Client: The target is a collagenase NC10/endostatin domain-containing protein.

Target sequence: MNHVSDLLCLPVSQLHLVALNSPLKGDMRGIRGADFQCYQQARAMGLTATYRAFLSSHLQDLATIVRKADRTNMPVVNLRGEVLFDSWMSIFSGNGGTFNPSTPIYSFDGRNVMTDSAWPEKVVWHGSSAVGIRLTTNYCEAWRTADMAVTGQAALLQTGRLLGQHTHSCSNHYIVLCIENTYVGNTHQRRT

Starting minibinder sequence: SVGNLDDDDLYFIEQFRKLSAGMSAAQRRAFGRWYVRNFINERDGDDDDEDDAMVDAILKRLQ

Computed backbone of the complex, before any changes:
């Protein structure tokens, strides 16, 4: 049986890591709301891949949000194809998700979150340990609250560590990233 | 097999109604399976039968 990709030029095997167009507080309507914003912003740019928010959830560790088959065999790149990590699993090696902070991370609408004033805080929500395990006492109550007294785990991107371990109030507006999930979409979205 | 729908479920069902407007029945069902997996079941795994039951319930609620 021929897969659609077998009938066309094969795409470059890579996973895009892209920022939402605005920073968010911890009240994202849970992981579903965060994922839905990834979907809507990707769709607005004509991107047909499915994206998942780069966040731990109640039932899923951050390290497992990419399909197992795709975790070790392709680079993680920004929206322009520049390499951020050698593989998905390299992010979770225990060194804090080290990357070159001179490589831009772009929002879906093409702005560099590392320099653009739309993100005055260069901090990324993740709710995860340095090895990608959910921190269920430190993820804004599963991304459902912006209460000042509740906290989530986040990373200061200027350190070059995507999984930096800093506890922040859920009332802060921080960057949310979205990671590509290959072949998770419906026929309609793939064809438009 | 569909349980009680909370306020968040109703929000995502309304987004489904808007997004699937103008689709054929077959297109809506295919989109519905993907939609349920991604936004109703919180990235839930490989239970296609549960997804189909949820899609049936959503489609019945919409008409």

Consultant: All structures and binding changes here are computational predictions, not measurements.

Client: True or false: Phe12Leu with Phe39Tyr would boost the binder's affinity.

Consultant: False; predicted affinity goes down. In the starting binder, Phe12 on the first helix lies against target Arg29, Arg32, Gly33 and Phe36, while Phe39 on the second meets target Asp35, Phe36 and Tyr39. The variant has no reliable pose, and neither mutation can be blamed alone.

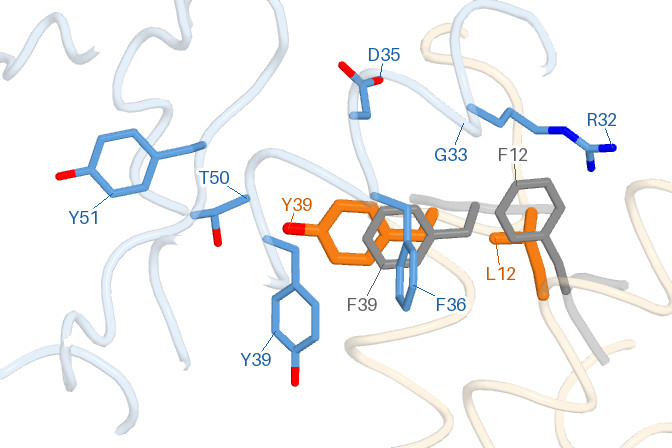
Binder mutations Phe12Leu and Phe39Tyr near target Arg32, Phe36 and Tyr39, with old side chains gray, new ones orange and target residues blue. These views use one predicted model apiece and draw its polar contacts as dashes; the text counts only contacts that most of the models share.

Client: Phe12Asp: keep or toss, binding-wise?

Consultant: Toss; predicted binding worsens sharply, and the binder cannot be placed with confidence. A small, charged aspartate is probably a poor substitute for the ring that covers target Gly33 and Phe36, even with arginines nearby.

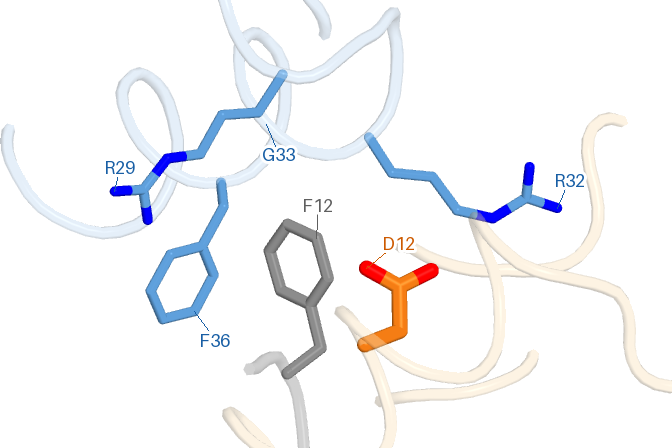
Binder mutation Phe12Asp beside target Arg29, Arg32, Gly33 and Phe36.

Client: If we make Leu19Ile, do we lose affinity?

Consultant: No, predicted affinity stays about level. Either side chain reaches from the first helix to target Phe36 and Tyr39, as suits two similar hydrophobic residues. Binder Phe31 gains contact with target Tyr39 without evident benefit, and the starting design remains the running best.

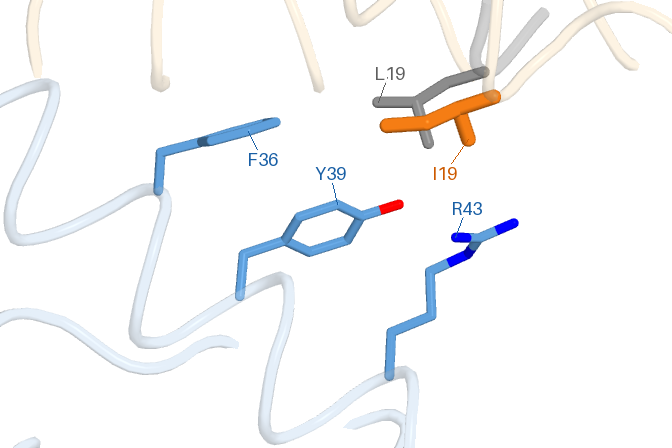
Binder mutation Leu19Ile beside target Phe36, Tyr39 and Arg43.

Client: Predict the direction in which Leu19Phe with Arg43Val shifts affinity.

Consultant: Downward; modelled affinity drops steeply, with no dependable pose. In the running best, the binder's loop residue Arg43 forms a salt bridge with target Asp35 and hydrogen bonds to the backbone of target Ala53 and Leu55. Valine's side chain can do neither, though the bulkier ring at binder position 19 may also contribute.

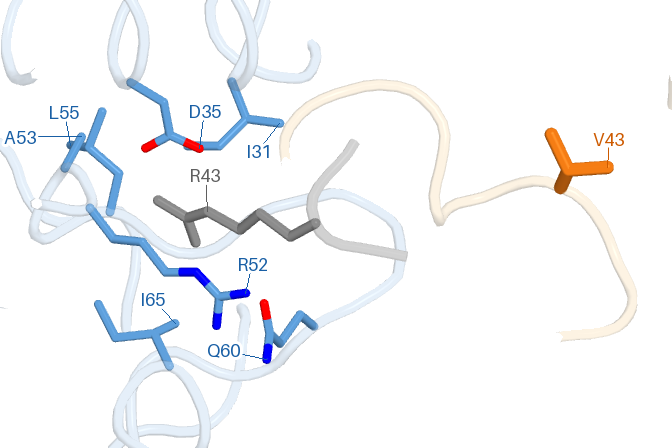
Binder mutation Arg43Val, laid onto the earlier design's pose, near target Asp35, Ala53 and Leu55.

Client: Would Tyr11Trp make the binder better?

Consultant: Probably, yes; predicted binding improves. Tyr11 on the binder's first helix rests against target Arg29. Tryptophan keeps that contact and also reaches target Phe36, so its larger ring system seems to span both. This variant becomes the running best.

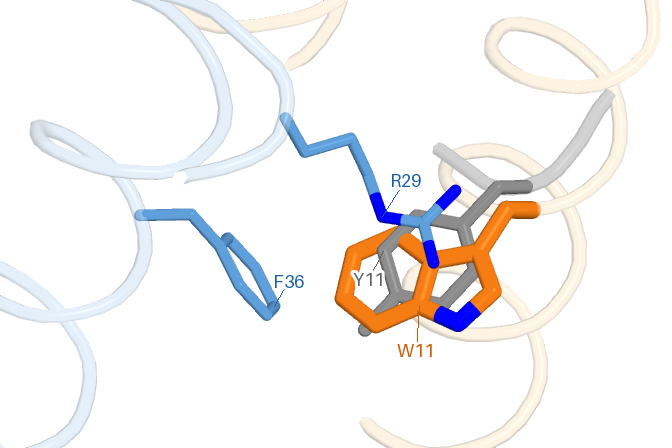
Binder mutation Tyr11Trp beside target Arg29 and Phe36.

Client: With Tyr35Phe, is binding tightened or loosened?

Consultant: Loosened, by the look of the prediction. Tyr35 on the binder's second helix sits against target Phe36, whereas phenylalanine only grazes it. The hydroxyl may help position the ring, although no hydrogen bond to the target is apparent.

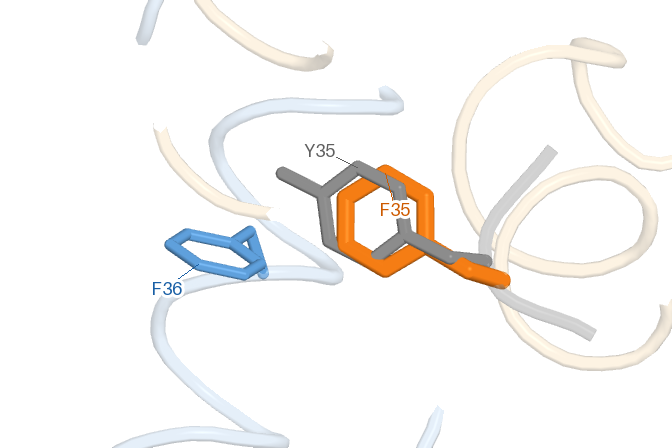
Binder mutation Tyr35Phe beside target Phe36.

Client: True or false: Phe12Leu with Asp44Gly would boost affinity.

Consultant: True, computed affinity goes up. Leucine keeps hydrophobic contact with target Arg32 and Phe36 but gives up Arg29 and Gly33, while binder Asp8 settles against target Arg29. In the binder's loop, Asp44 brushes target Leu59, and glycine brushes both Leu59 and Gln60. Glycine might let the loop relax, but neither mutation is isolated here. Both join Trp11 in the running best.

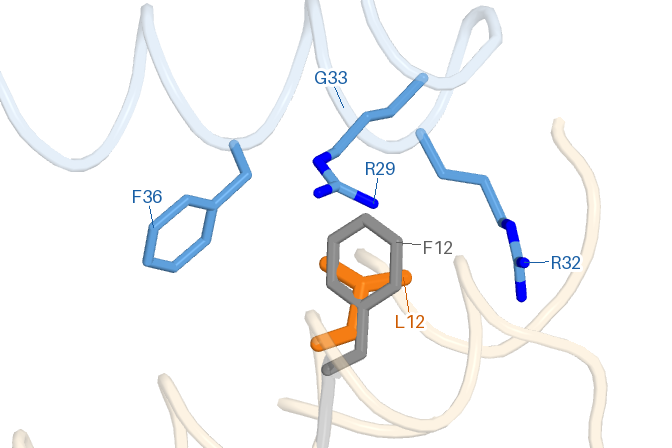
Binder mutation Phe12Leu beside target Arg29, Arg32, Gly33 and Phe36.

Client: Arg43Asn: keep or toss?

Consultant: Toss; modelled binding worsens. Besides its salt bridge and backbone hydrogen bonds, binder Arg43 lies against target Ile31, Arg52, Gln60 and Ile65. Asparagine trades all this for contact with target Leu59, presumably lacking the reach and charge for the site. A new contact between binder Glu42 and target Arg32 does not compensate.

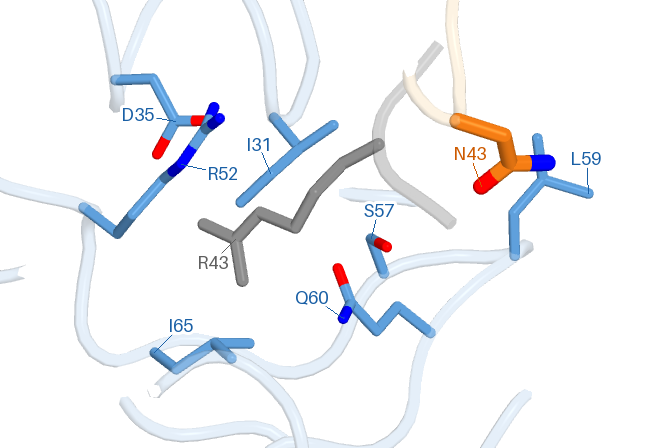
Binder mutation Arg43Asn near target Ile31, Asp35, Arg52 and Leu59.

Client: If we make Asp7Leu and Gln15Val, do we lose affinity?

Consultant: Yes, predicted affinity falls a long way. On the binder's first helix, position 7 has no lasting target contact either way, and valine at 15 still meets target Phe36. However, the binder shifts: its Leu12 leaves target Phe36, its Asp8 comes off target Arg29, and its Leu19 leaves the target's own Arg43. New contacts, including a salt bridge from binder Asp9 to target Arg144, fail to offset this. Valine's poor fit in helices could matter, but so could the change at position 7.

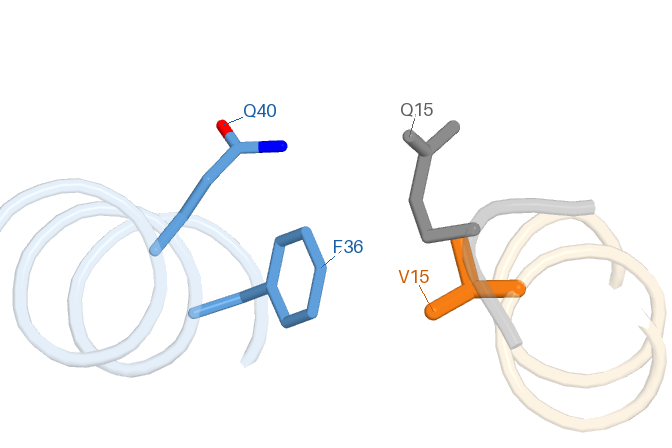
Binder mutation Gln15Val beside target Phe36 and Gln40.

Client: Which way does Leu5Phe shift affinity?

Consultant: Upward; affinity is expected to rise. Neither residue, in the loop before the binder's first helix, holds a steady contact with the target. Elsewhere, binder Asn38 gains hydrogen bonds to target Arg52, including through backbone, and binder Arg43 moves clear of that same positively charged residue. These changes may help, but the contacts do not explain how the mutation causes them. Phe5 joins the running best.

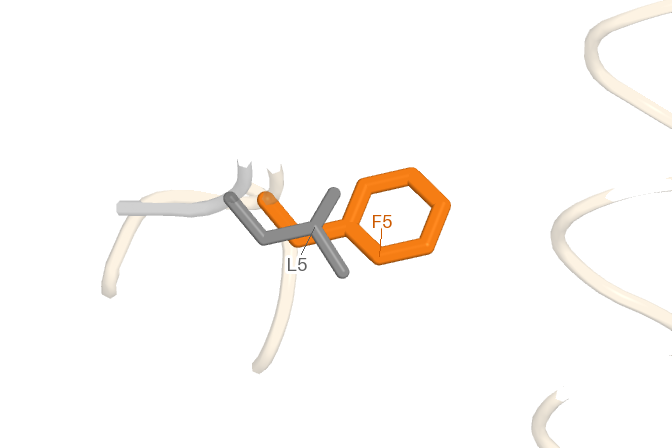
Binder mutation Leu5Phe, with no target residue close enough to be drawn.

Client: Would Arg43Asp make the binder better?

Consultant: Probably not; predicted binding looks far worse. Aspartate loses all of arginine's contacts and finds no stable replacement, and binder Asn38 loses its backbone hydrogen bond with target Arg52. A short, negative side chain is plausibly unwelcome near target Asp35.

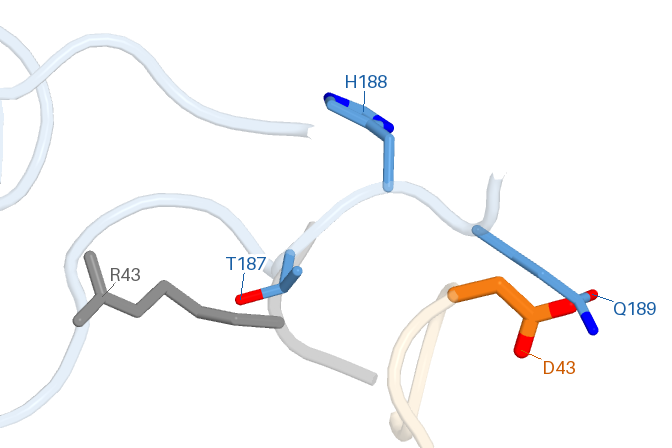
Binder mutation Arg43Asp, with the old binder laid onto the new pose, near target Thr187, His188 and Gln189.

Client: With Asn38Arg, is binding tightened or loosened?

Consultant: Greatly loosened, according to the prediction. Asn38 on the binder's second helix hydrogen bonds to target Arg52. Arginine bonds to the backbone of target Tyr51 instead, and both it and binder Arg43 now lie close to target Arg52. Crowded positive charges are a likely cause.

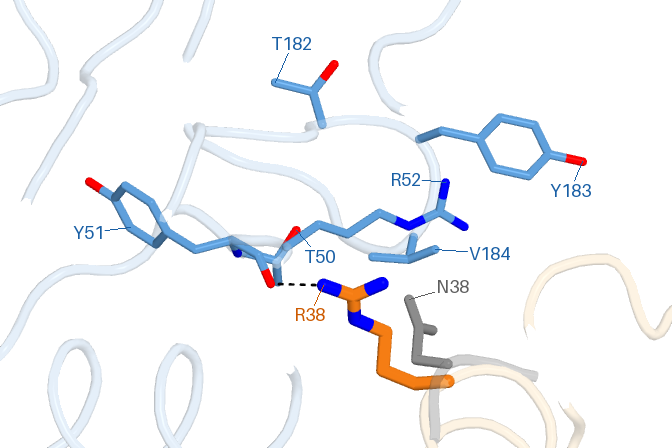
Binder mutation Asn38Arg near target Thr50, Tyr51 and Arg52.

Client: True or false: Asp8Trp would boost affinity.

Consultant: False; computed affinity goes down sharply. Asp8 on the binder's first helix touches target Arg29 and forms a salt bridge with target Arg144. Tryptophan removes the charge and adds bulk. Both could hurt, but there is no trustworthy pose to show how.

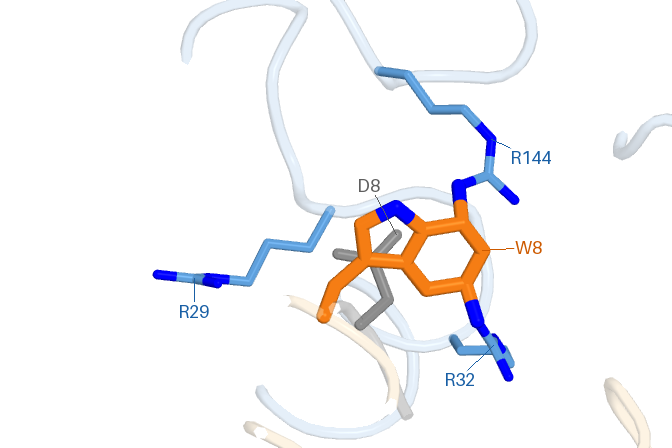
Binder mutation Asp8Trp near target Arg29, Arg32 and Arg144.

Client: Arg43Val on its own: keep or toss?

Consultant: Toss; predicted binding worsens greatly. Valine touches only target Leu59, giving up the links to target Asp35, Ala53 and Leu55. The binder shifts, and its Asn38 lets go of target Arg52. Valine is therefore costly even without Leu19Phe, which suggests that arginine anchors this loop.

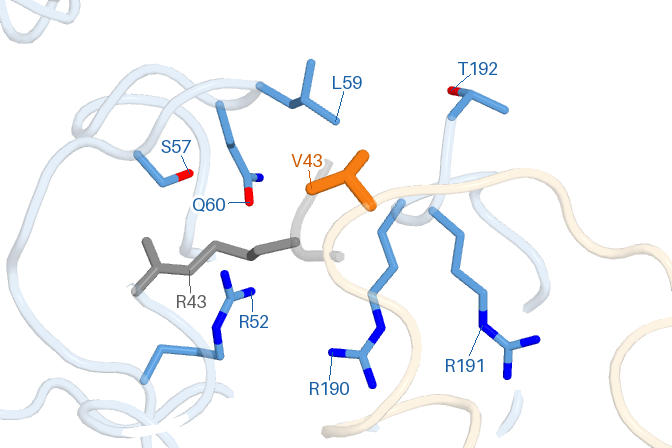
Binder mutation Arg43Val near target Arg52, Ser57, Leu59 and Gln60.

Client: If we make Asp8Ala, do we lose affinity?

Consultant: Yes, modelled affinity falls. Alanine still rests against target Arg29 but cannot form the salt bridge with target Arg144. Since it adds no bulk, the loss points to the value of the negative charge.

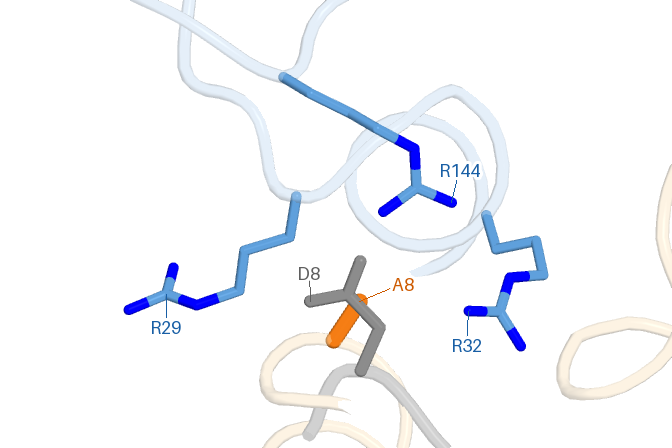
Binder mutation Asp8Ala near target Arg29, Arg32 and Arg144.

Client: Predict the direction in which Gly44Asn shifts affinity.

Consultant: Downward; affinity is expected to drop steeply. Glycine only skims target Leu59 and Gln60, and asparagine skims just Gln60. Yet binder Asn38 loses its hydrogen bonds to target Arg52, while binder Arg43 leaves target Ile65 and nears target Arg52. Glycine may allow a loop shape that keeps these neighbors well placed.

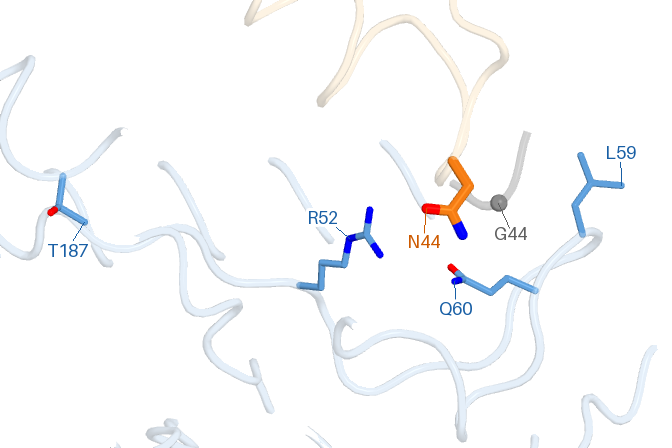
Binder mutation Gly44Asn near target Arg52, Leu59 and Gln60.

Client: Would Gly3Ser with Phe39Tyr make the binder better?

Consultant: Probably not; it looks far worse in the prediction. Binder position 3, in a loop, has no persistent target contact either way. Tyrosine keeps the contacts with target Asp35, Phe36 and Tyr39, but neighboring binder Asn38 loses its hydrogen bonds to target Arg52. The added hydroxyl is a suspect, since both variants carrying it fare worse, but each includes another mutation.

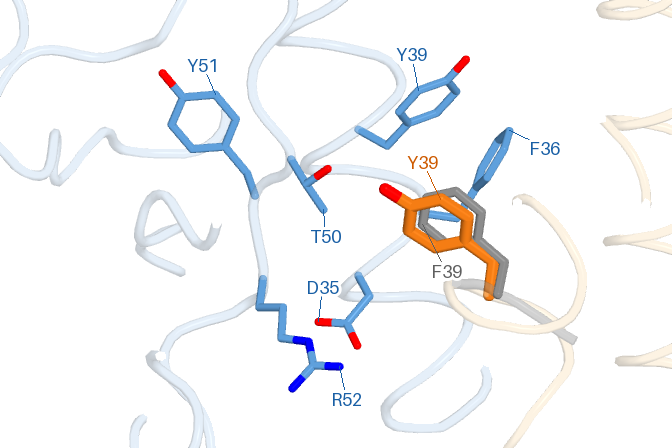
Binder mutation Phe39Tyr near target Asp35, Phe36, Tyr39 and Arg52.

Client: Which design ranks best overall?

Consultant: The one carrying Leu5Phe, Tyr11Trp, Phe12Leu and Asp44Gly. It is predicted to bind far better than the start, with a confidently modelled interface.

Its sequence is: SVGNFDDDDLWLIEQFRKLSAGMSAAQRRAFGRWYVRNFINERGGDDDDEDDAMVDAILKRLQ

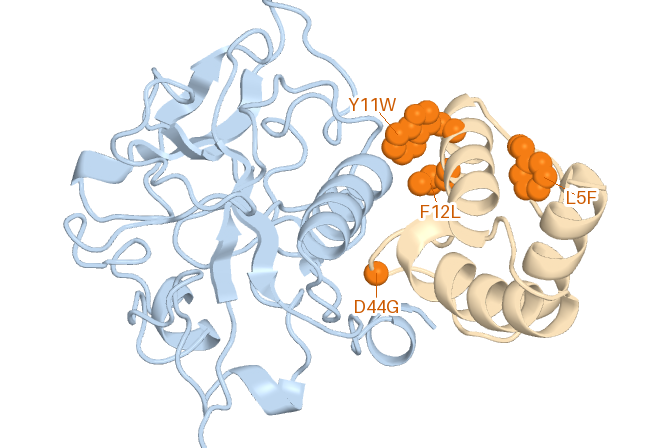
The whole final complex, with the target pale blue, the binder pale orange and side chains that differ from the start as orange spheres.

Client: What does this target want from a binder?

Consultant: The predictions favor a largely hydrophobic cover over target Phe36, supplied by binder Trp11, Leu12, Gln15, Leu19, Tyr35 and Phe39, with binder Trp34 against target Tyr39. On the binder, tryptophan beats tyrosine at 11, tyrosine beats phenylalanine at 35, and 19 accepts leucine or isoleucine. Position 12 appears to need a nonpolar side chain, though leucine's gain is seen only together with Gly44.

Around that patch, they favor matched polar partners: binder Asp8 with target Arg144, binder Asp9 and Glu42 with target Arg32, and neutral binder Asn38 with target Arg52. Binder Arg43, which reaches target Asp35 and the backbone of Ala53 and Leu55, outperforms every replacement tried. Glycine at binder position 44 and phenylalanine at 5 seem to help indirectly.

The predictions argue against aspartate at binder position 12, removing the acid at 8, shortening the arginine at 43, asparagine at 44, and positive charge beside target Arg52. Gln15Val and Phe39Tyr also call for caution, although the evidence against them comes only from paired mutations.